# A minibinder against a RidA family protein

Our target is a RidA family protein from Sphingomonadales.

Target sequence: MMSPRKRGPSMHRSATRFAATILASAACTGPALADAHVEAGSEQASADKRTIMPEDPGARGFMEQFGFSEAVIHGDTVYLSGVILGPAQEGETQEEAFDRTFQYIGSILERAGSSWDDVLDITTYHVDIDASMPALAAVKNRYVKAPFPAWTAIDVDRLYTPDGVVEIKITARVGE

Starting binder: MDELTIQEKFQLFFSYLADIQQAFEEIKGKENAEVSIFSGDFALVVRKKDGETSLTIEKLEDN

This is the structural model for those sequences.
């Protein structure tokens, strides 16, 4: 016998139920050094390689822990890490979810001194290309205009994330 | 056990990067705020407290 605690039926799910705690600052090794040097765009002034990282310390710490950058700039070329589309939320179309991801990619391009007009090559990896290509193509065309970049689209068995729909890999040039 | 492996945490972070970025933009002008992104038995919680931001993943209560 019991009185179950119910959450009610309001179902807000971006994709399927998958969650984790990302505690980038769980380690309190934080030396007392005031690391006020953590500025946006922690780009190294190296002539060879610069990186773009999230401004938020939590997201940045996560990427540093796993050993990757949002983007790497060498010479006039920007190499973005692959970005996996998060699952669509309840009541949301797949195009709306894809658009959110393209907005995020746009922010990386901007922080790298690039733009959608500077994109040279796009590769998209689809878990089910027949299901996702219409929405992906429609959203991509809102951001990417003629003259168009190269584009390869491929179906794969799976992405690193269990609920991933598409992973998007972009190479761009630094803009003017 | 309600703890996620490091790989599971990584998978969730990658799955919701755009949502996380959007959440941080929504709270950027606030001093204190919280946005939750729900996934299964967990939520990714984007917080700002006294101007400082954080990202944590929290176990949801069973229904």
């Amino acid at each position: 016998m019991m009185s179950p605690r119910k959450r009610g039926p309001s179902m807000h799910r971006s994709a399927t139920r998958f969650a984790a705690t990302i505690l980038a600052s769980a380690a309190c090794t934080g030396p007392a050094l005031a690391d006020a040097h953590v500025e946006a765009g922690s780009e190294q002034a190296s002539a060879d390689k610069r990186t773009i990282m999230p401004e938020d310390p939590g997201a940045r710490g996560f990427m540093e822990q796993f050993g990757f950058s949002e983007a790497v700039i060498h010479g006039d070329t920007v190499y973005l890490s692959g970005v996996i589309l998060g699952p669509a939320q309840e009541g949301e179309t797949q195009e709306e979810a894809f658009d959110r991801t393209f907005q995020y990619i746009g922010s990386i391009l901007e922080r790298a001194g690039s733009s959608w007009d500077d994109v040279l090559d796009i590769t998209t990896y689809h878990v089910d290309i027949d299901a996702s290509m219409p929405a992906l193509a429609a959203v991509k065309n809102r951001y990417v205009k003629a003259p168009f970049p190269a584009w390869t689209a491929i179906d794969v068995d799976r992405l690193y994330t269990p609920d991933g729909v598409v992973e998007i890999k972009i190479t761009a040039r630094v803009g003017e | 056990m309600d703890e996620l492996t490091i790989q599971e945490k990584f998978q969730l972070f990658f799955s919701y990067l755009a949502d996380i970025q959007q959440a941080f933009e929504e709270i950027k002008g606030k001093e204190n705020a919280e946005v939750s992104i729900f996934s299964g038995d967990f939520a990714l919680v984007v917080r700002k407290k006294d101007g400082e931001t954080s990202l944590t993943i929290e176990k949801l209560e069973d229904n």

Every structure and binding outcome here is a computed prediction, and none has been measured.

## The middle of the first helix

We begin with S15M, and the binder is predicted to hold the target more tightly. The small serine, on the binder's first helix, only grazes the target's I84, G86 and T161. Methionine reaches further and settles against target P87, T161, D163 and G164, probably filling space that serine leaves empty. This candidate becomes our reference, the best design so far and the one we build on.

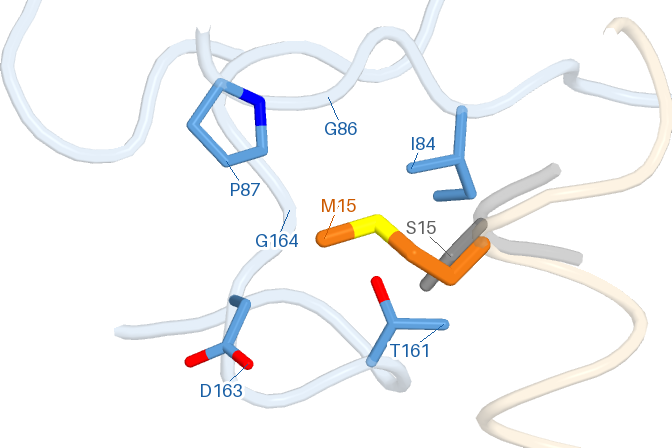
S15M, with the old side chain in gray, the new one in orange, and target I84, G86, P87, T161, D163 and G164 in blue. Dashes in these pictures mark polar contacts in a single prediction; a bond that most other predictions lack is treated as absent in the text.

One turn along, D19F is predicted to bind worse than the reference. Aspartate forms a salt bridge with the target's R100, whereas phenylalanine simply rests against target Q89 and R100. The likely cost is leaving a charged arginine with a nonpolar partner. We keep D19.

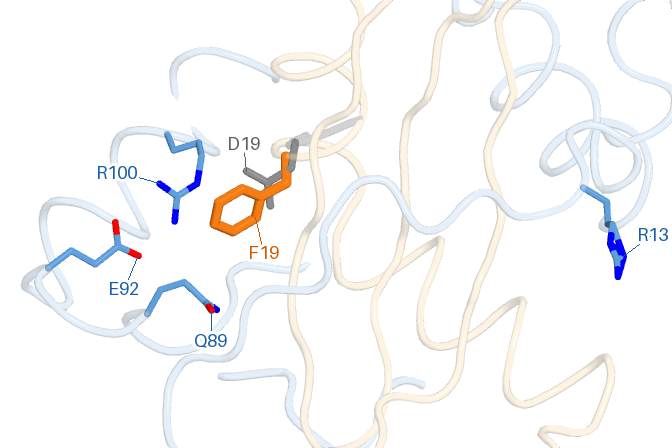
D19F beside target Q89, E92 and R100.

Introduced together, F10V, D19Y and N63W severely impair predicted binding. In the reference, binder F10 lies against target F62, Q65 and F66, binder D19 pairs with target R100, and the binder's terminal N63 has no stable partner. The candidate cannot be placed reliably on the target, so we can neither read its contacts nor blame one substitution. We set it aside.

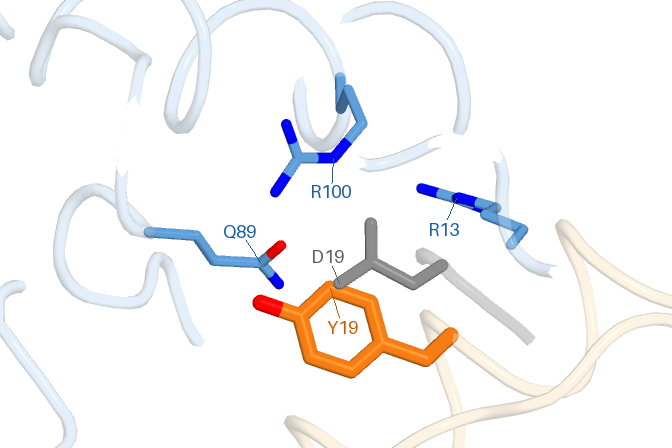
D19Y laid onto the reference pose, near target R13, Q89 and R100.

Carrying D19Q, the binder roughly matches the reference in predicted strength. Glutamine gives up the salt bridge but stays against target R100, which binder A18 now touches too. Compare that with phenylalanine: a neutral side chain seems acceptable here if it is polar. With no gain, D19 stays.

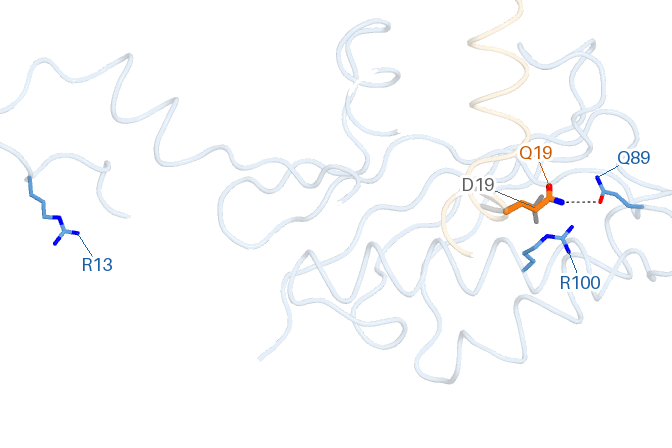
D19Q with target R13, Q89 and R100.

## Around the target's F68, Y160 and Y104

Now set F14L with Q21H against the reference, and the predicted advantage goes to the candidate. Leucine keeps the phenylalanine's contacts with target F68 and Y160 and trades F66 for T161. Histidine, like the glutamine before it, lies against target Y104. The binder also shifts: its I6 meets target F66, and its F10 leaves target F62 and Q65 for F68 and Y160. This comparison cannot divide the credit, and both substitutions enter the reference.

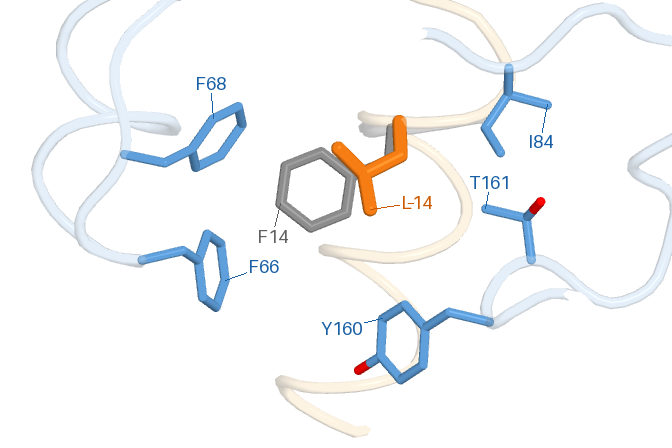
F14L among target F66, F68, I84, Y160 and T161.

Next, L14M, M15S and K48V together give worse predicted binding, in a different pose. Methionine at 14 retains only target F68, losing Y160 and T161. Serine at 15 merely brushes target T161, where methionine also reached P87, D163 and G164. Position 48, on the binder's second strand, has no lasting contact either way. Lost helix packing is a plausible cause, though no substitution is isolated, and we keep none.

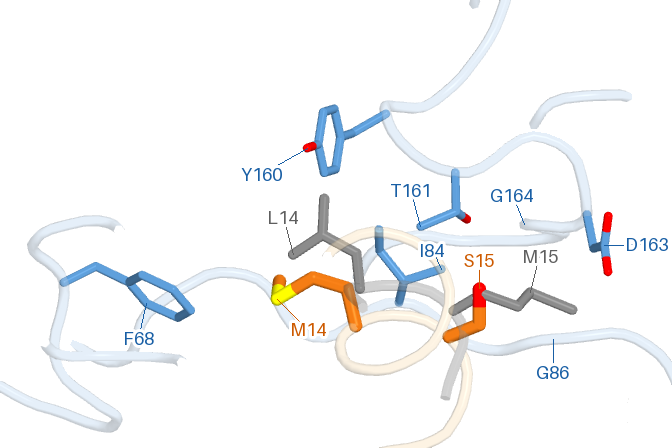
L14M and M15S with target F68, Y160, T161, D163 and G164.

Introduced alone, L14F has essentially no effect on predicted binding. The restored ring exchanges target T161 for F66, binder F10 swings back toward target F62 and Q65, and binder I6 loses its contact. Notice what this tells us. Undoing F14L costs little, so the earlier gain probably owes more to Q21H. The reference retains L14.

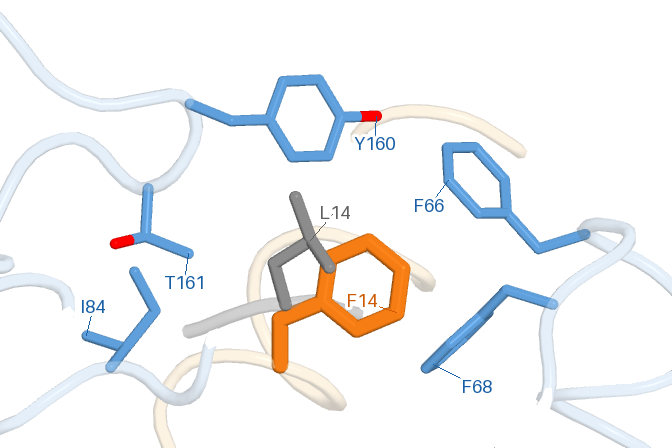
L14F among target F66, F68, I84, Y160 and T161.

## The binder's first strand and tail

With A33F and N63F, the predicted interaction is far weaker than the reference's. Neither A33, on the binder's first strand, nor its terminal N63 touches the target consistently, and the candidate has no trustworthy bound arrangement. The contacts don't explain this result, and we drop both substitutions.

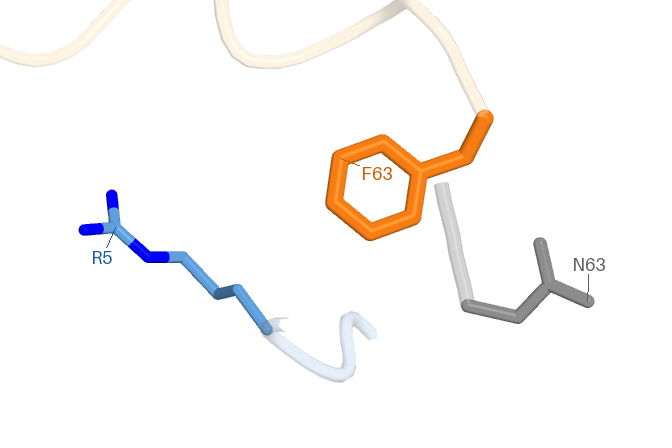
N63F laid onto the reference pose, near target R5.

## The helix face and the target's aromatic rings

H21Y versus the reference gives a large predicted advantage to the reference. Histidine sits against target Y104, but with tyrosine the binder finds no dependable placement. Perhaps the larger ring is hard to accommodate as this particular reference sits, though we have no new contacts to check. H21 stays.

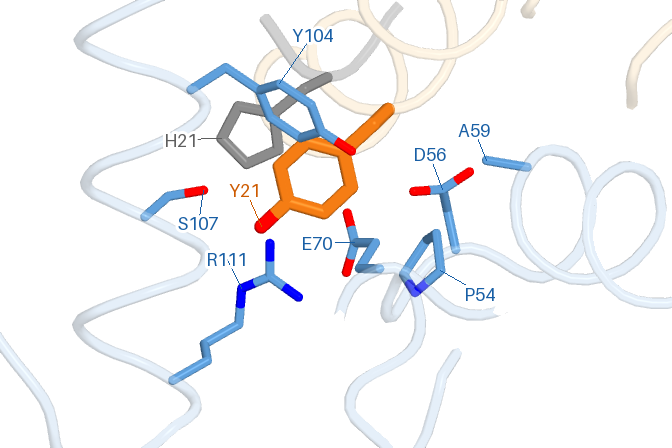
H21Y laid onto the reference pose, with target residues including D56, Y104, S107 and R111.

With F10K, the binder is expected to hold the target far more loosely. Phenylalanine nestles among the target's F66, F68 and Y160, while the lysine candidate yields no convincing complex. Presumably a flexible, charged side chain is a poor replacement in an aromatic cluster, where burying a charge is costly. We keep F10.

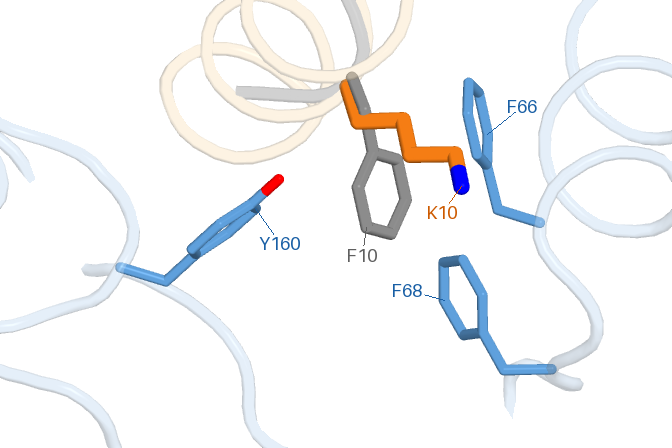
F10K laid onto the reference pose, against target F66, F68 and Y160.

L17Q comes out better than the reference in predicted binding. Leucine touches target M63 and Y104. Glutamine lets go of M63, stays against Y104 and adds a hydrogen bond to it. Tyrosine offers polar groups as well as a ring, and an amide on a fairly long side chain can use both, which may explain the gain. Q17 joins the reference.

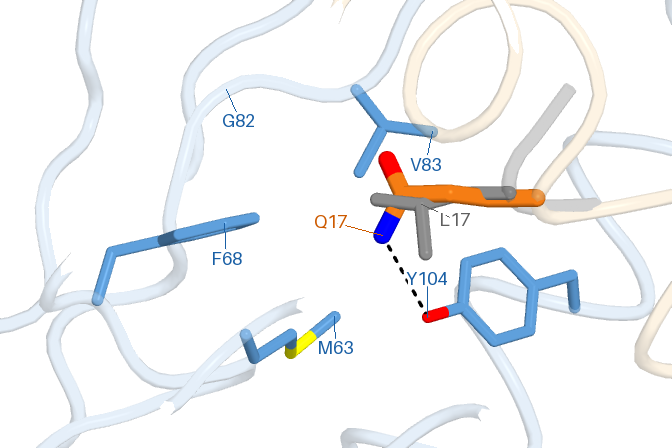
L17Q with target M63, F68, G82, V83 and Y104.

## Hydrophobic positions on the strand and helix

Introducing V35L leaves predicted binding about where it was. This position on the binder's first strand makes no persistent target contact as valine or leucine, so a conservative exchange plausibly matters little, even though the pose moves. We stay with V35.

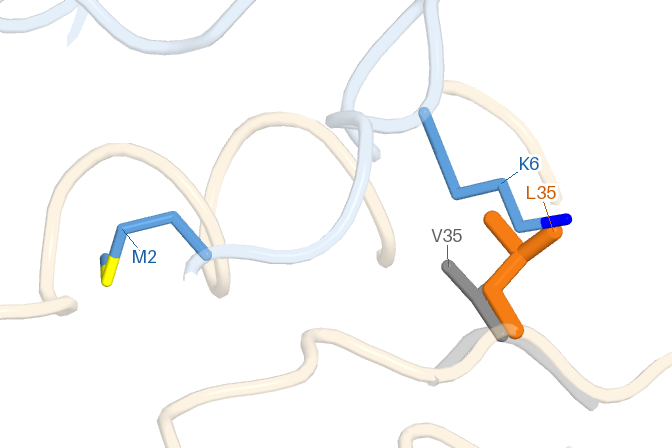
V35L with target M2 and K6.

Carrying L14V, the binder forms a modelled interaction about as strong as the reference's. The shorter valine keeps target F68 but no longer reaches Y160 or T161. Meanwhile binder Q7 gains a backbone hydrogen bond with target Y160, which may offset the lost packing. L14 remains.

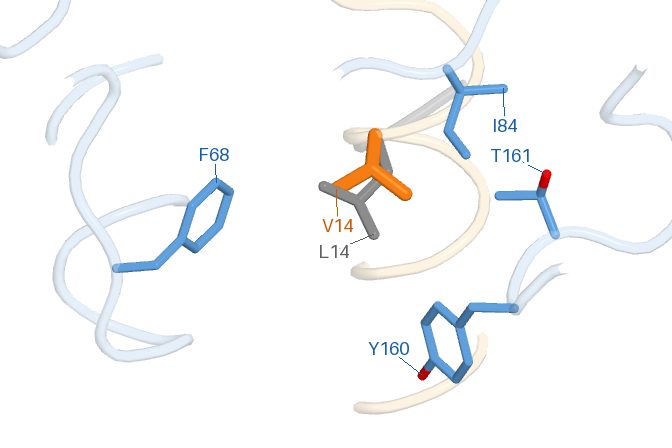
L14V beside target F68, I84, Y160 and T161.

F13M against the reference is a predicted tie. Phenylalanine spans target A59, F62, M63 and F68. Methionine touches only F62, and binder I57 loses its own contact with that target residue. The thinner contacts don't account for a tie, which cautions us against equating more contacts with better binding. We retain F13.

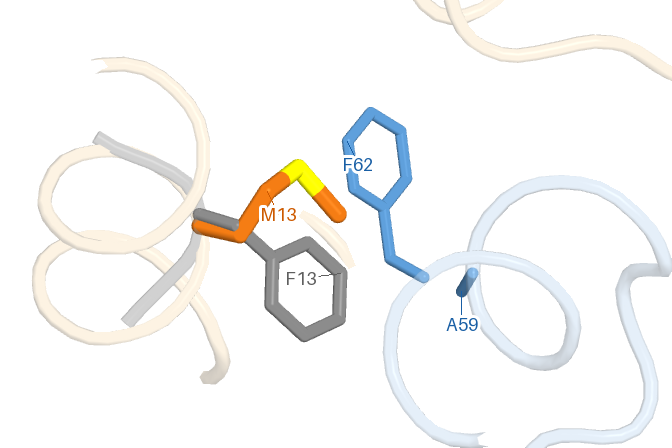
F13M near target A59 and F62, with the old binder laid onto the new pose.

## Polar contacts along the helix and strands

With Q7W, H21T and S39D, the binder is predicted to attach more loosely. Tryptophan trades glutamine's hydrogen bond and packing with target Y160 for contact with target F66. Threonine still meets target Y104, but has no ring to offer, and binder position 39 has no regular partner before or after. Any of these could contribute to the loss, and none goes forward.

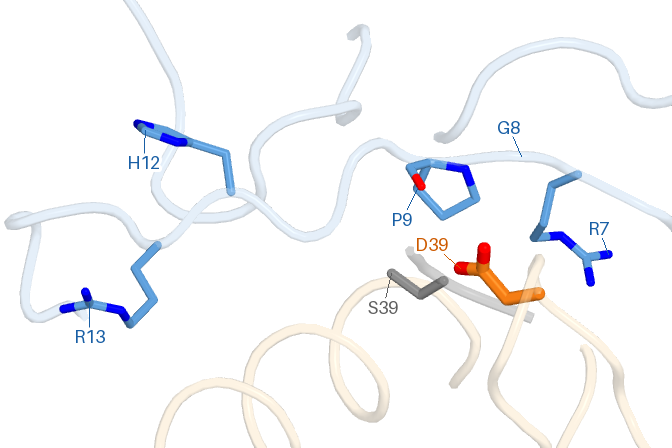
S39D with target R7, G8, P9, H12 and R13.

We return to H21Y, and its predicted binding is about equivalent to the reference's. Tyrosine keeps histidine's contact with target Y104 and also reaches S107. Remember that this substitution fared very badly before. The two backgrounds differ only by L17Q, a helical turn away, so glutamine there may seat the helix in a way that admits the larger ring. Still, a tie leaves H21 in place.

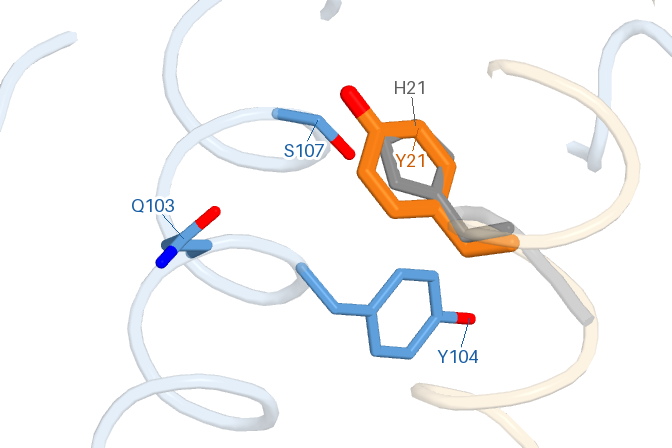
H21Y beside target Q103, Y104 and S107.

Introduced together, D19N, F38K and T53Y improve predicted binding. Asparagine stays against target R100, with a hydrogen bond replacing the salt bridge. Binder position 38 goes from skimming target K6 and H12 to skimming Q89. On the binder's third strand, tyrosine exchanges threonine's hydrogen bond to target D56 for packing against P57, and proline is often a good partner for an aromatic ring. As the pose adjusts, binder H21 gains a hydrogen bond to target S107, and binder F24 meets target E55. We cannot credit any one substitution, and all three enter the reference.

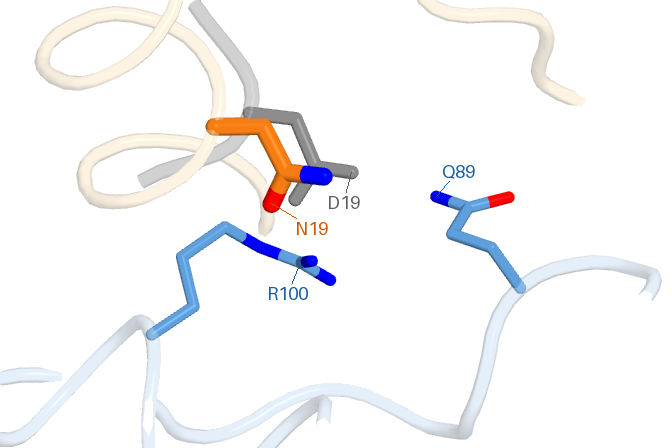
D19N with target Q89 and R100.

## The patch around the target's F66

Carrying F10Y, the binder is expected to bind about as strongly as the reference. Tyrosine keeps target F66 but leaves F68 and Y160 for F62 and Q65, forming a hydrogen bond with Q65. Binder I6 loses its contact with target F66. Unlike lysine, tyrosine preserves the aromatic ring, which probably explains the tolerance. F10 stays.

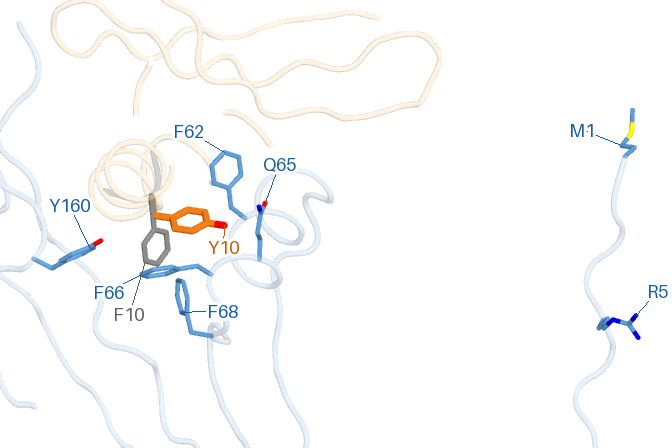
F10Y among target F62, Q65, F66, F68 and Y160.

## The whole interface

The best design overall carries F14L, S15M, L17Q, D19N, Q21H, F38K and T53Y. It is predicted to bind far better than the start, with a confidently modelled interface.

Final binder: MDELTIQEKFQLFLMYQANIHQAFEEIKGKENAEVSIKSGDFALVVRKKDGEYSLTIEKLEDN

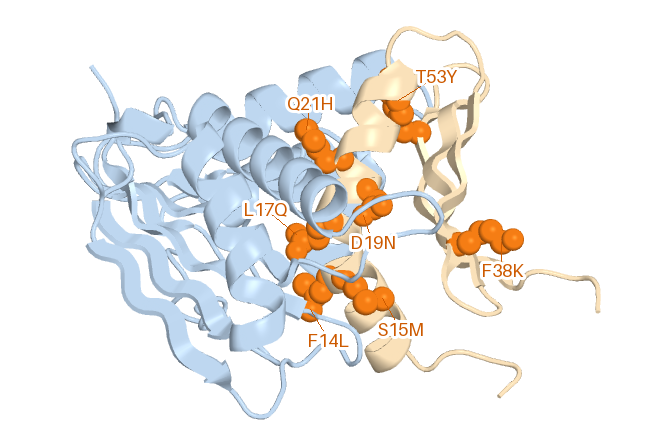
The final complex, with the target in pale blue, the binder in pale orange, and side chains that differ from the start as orange spheres.

So what does this target want? The predictions favor a helix that is largely hydrophobic along one stretch and more polar along the next. At binder position 10, they favor an aromatic ring beside target F66. Position 14 accepts leucine, phenylalanine or valine against target F68, and position 13 accepts phenylalanine or methionine against target F62. At 15, methionine is preferred to serine for reaching target T161 and D163. Binder Q11, never varied, makes a hydrogen bond to the backbone of target Y160.

Further along, the predictions favor hydrogen bonding partners: glutamine at 17 for target Y104, aspartate or an amide at 19 for target R100, and probably histidine at 21 for target Y104 and S107. At the edge, binder Y53 rests on target P57 and binder K28 forms a salt bridge with target E55, though neither contribution is tested alone.

The predictions argue against lysine at binder position 10, serine at 15 and phenylalanine at 19, and against putting phenylalanines at both 33 and 63. As for tyrosine at 21, they disfavor it alongside leucine at 17 and tolerate it alongside glutamine, so those two positions are best chosen together.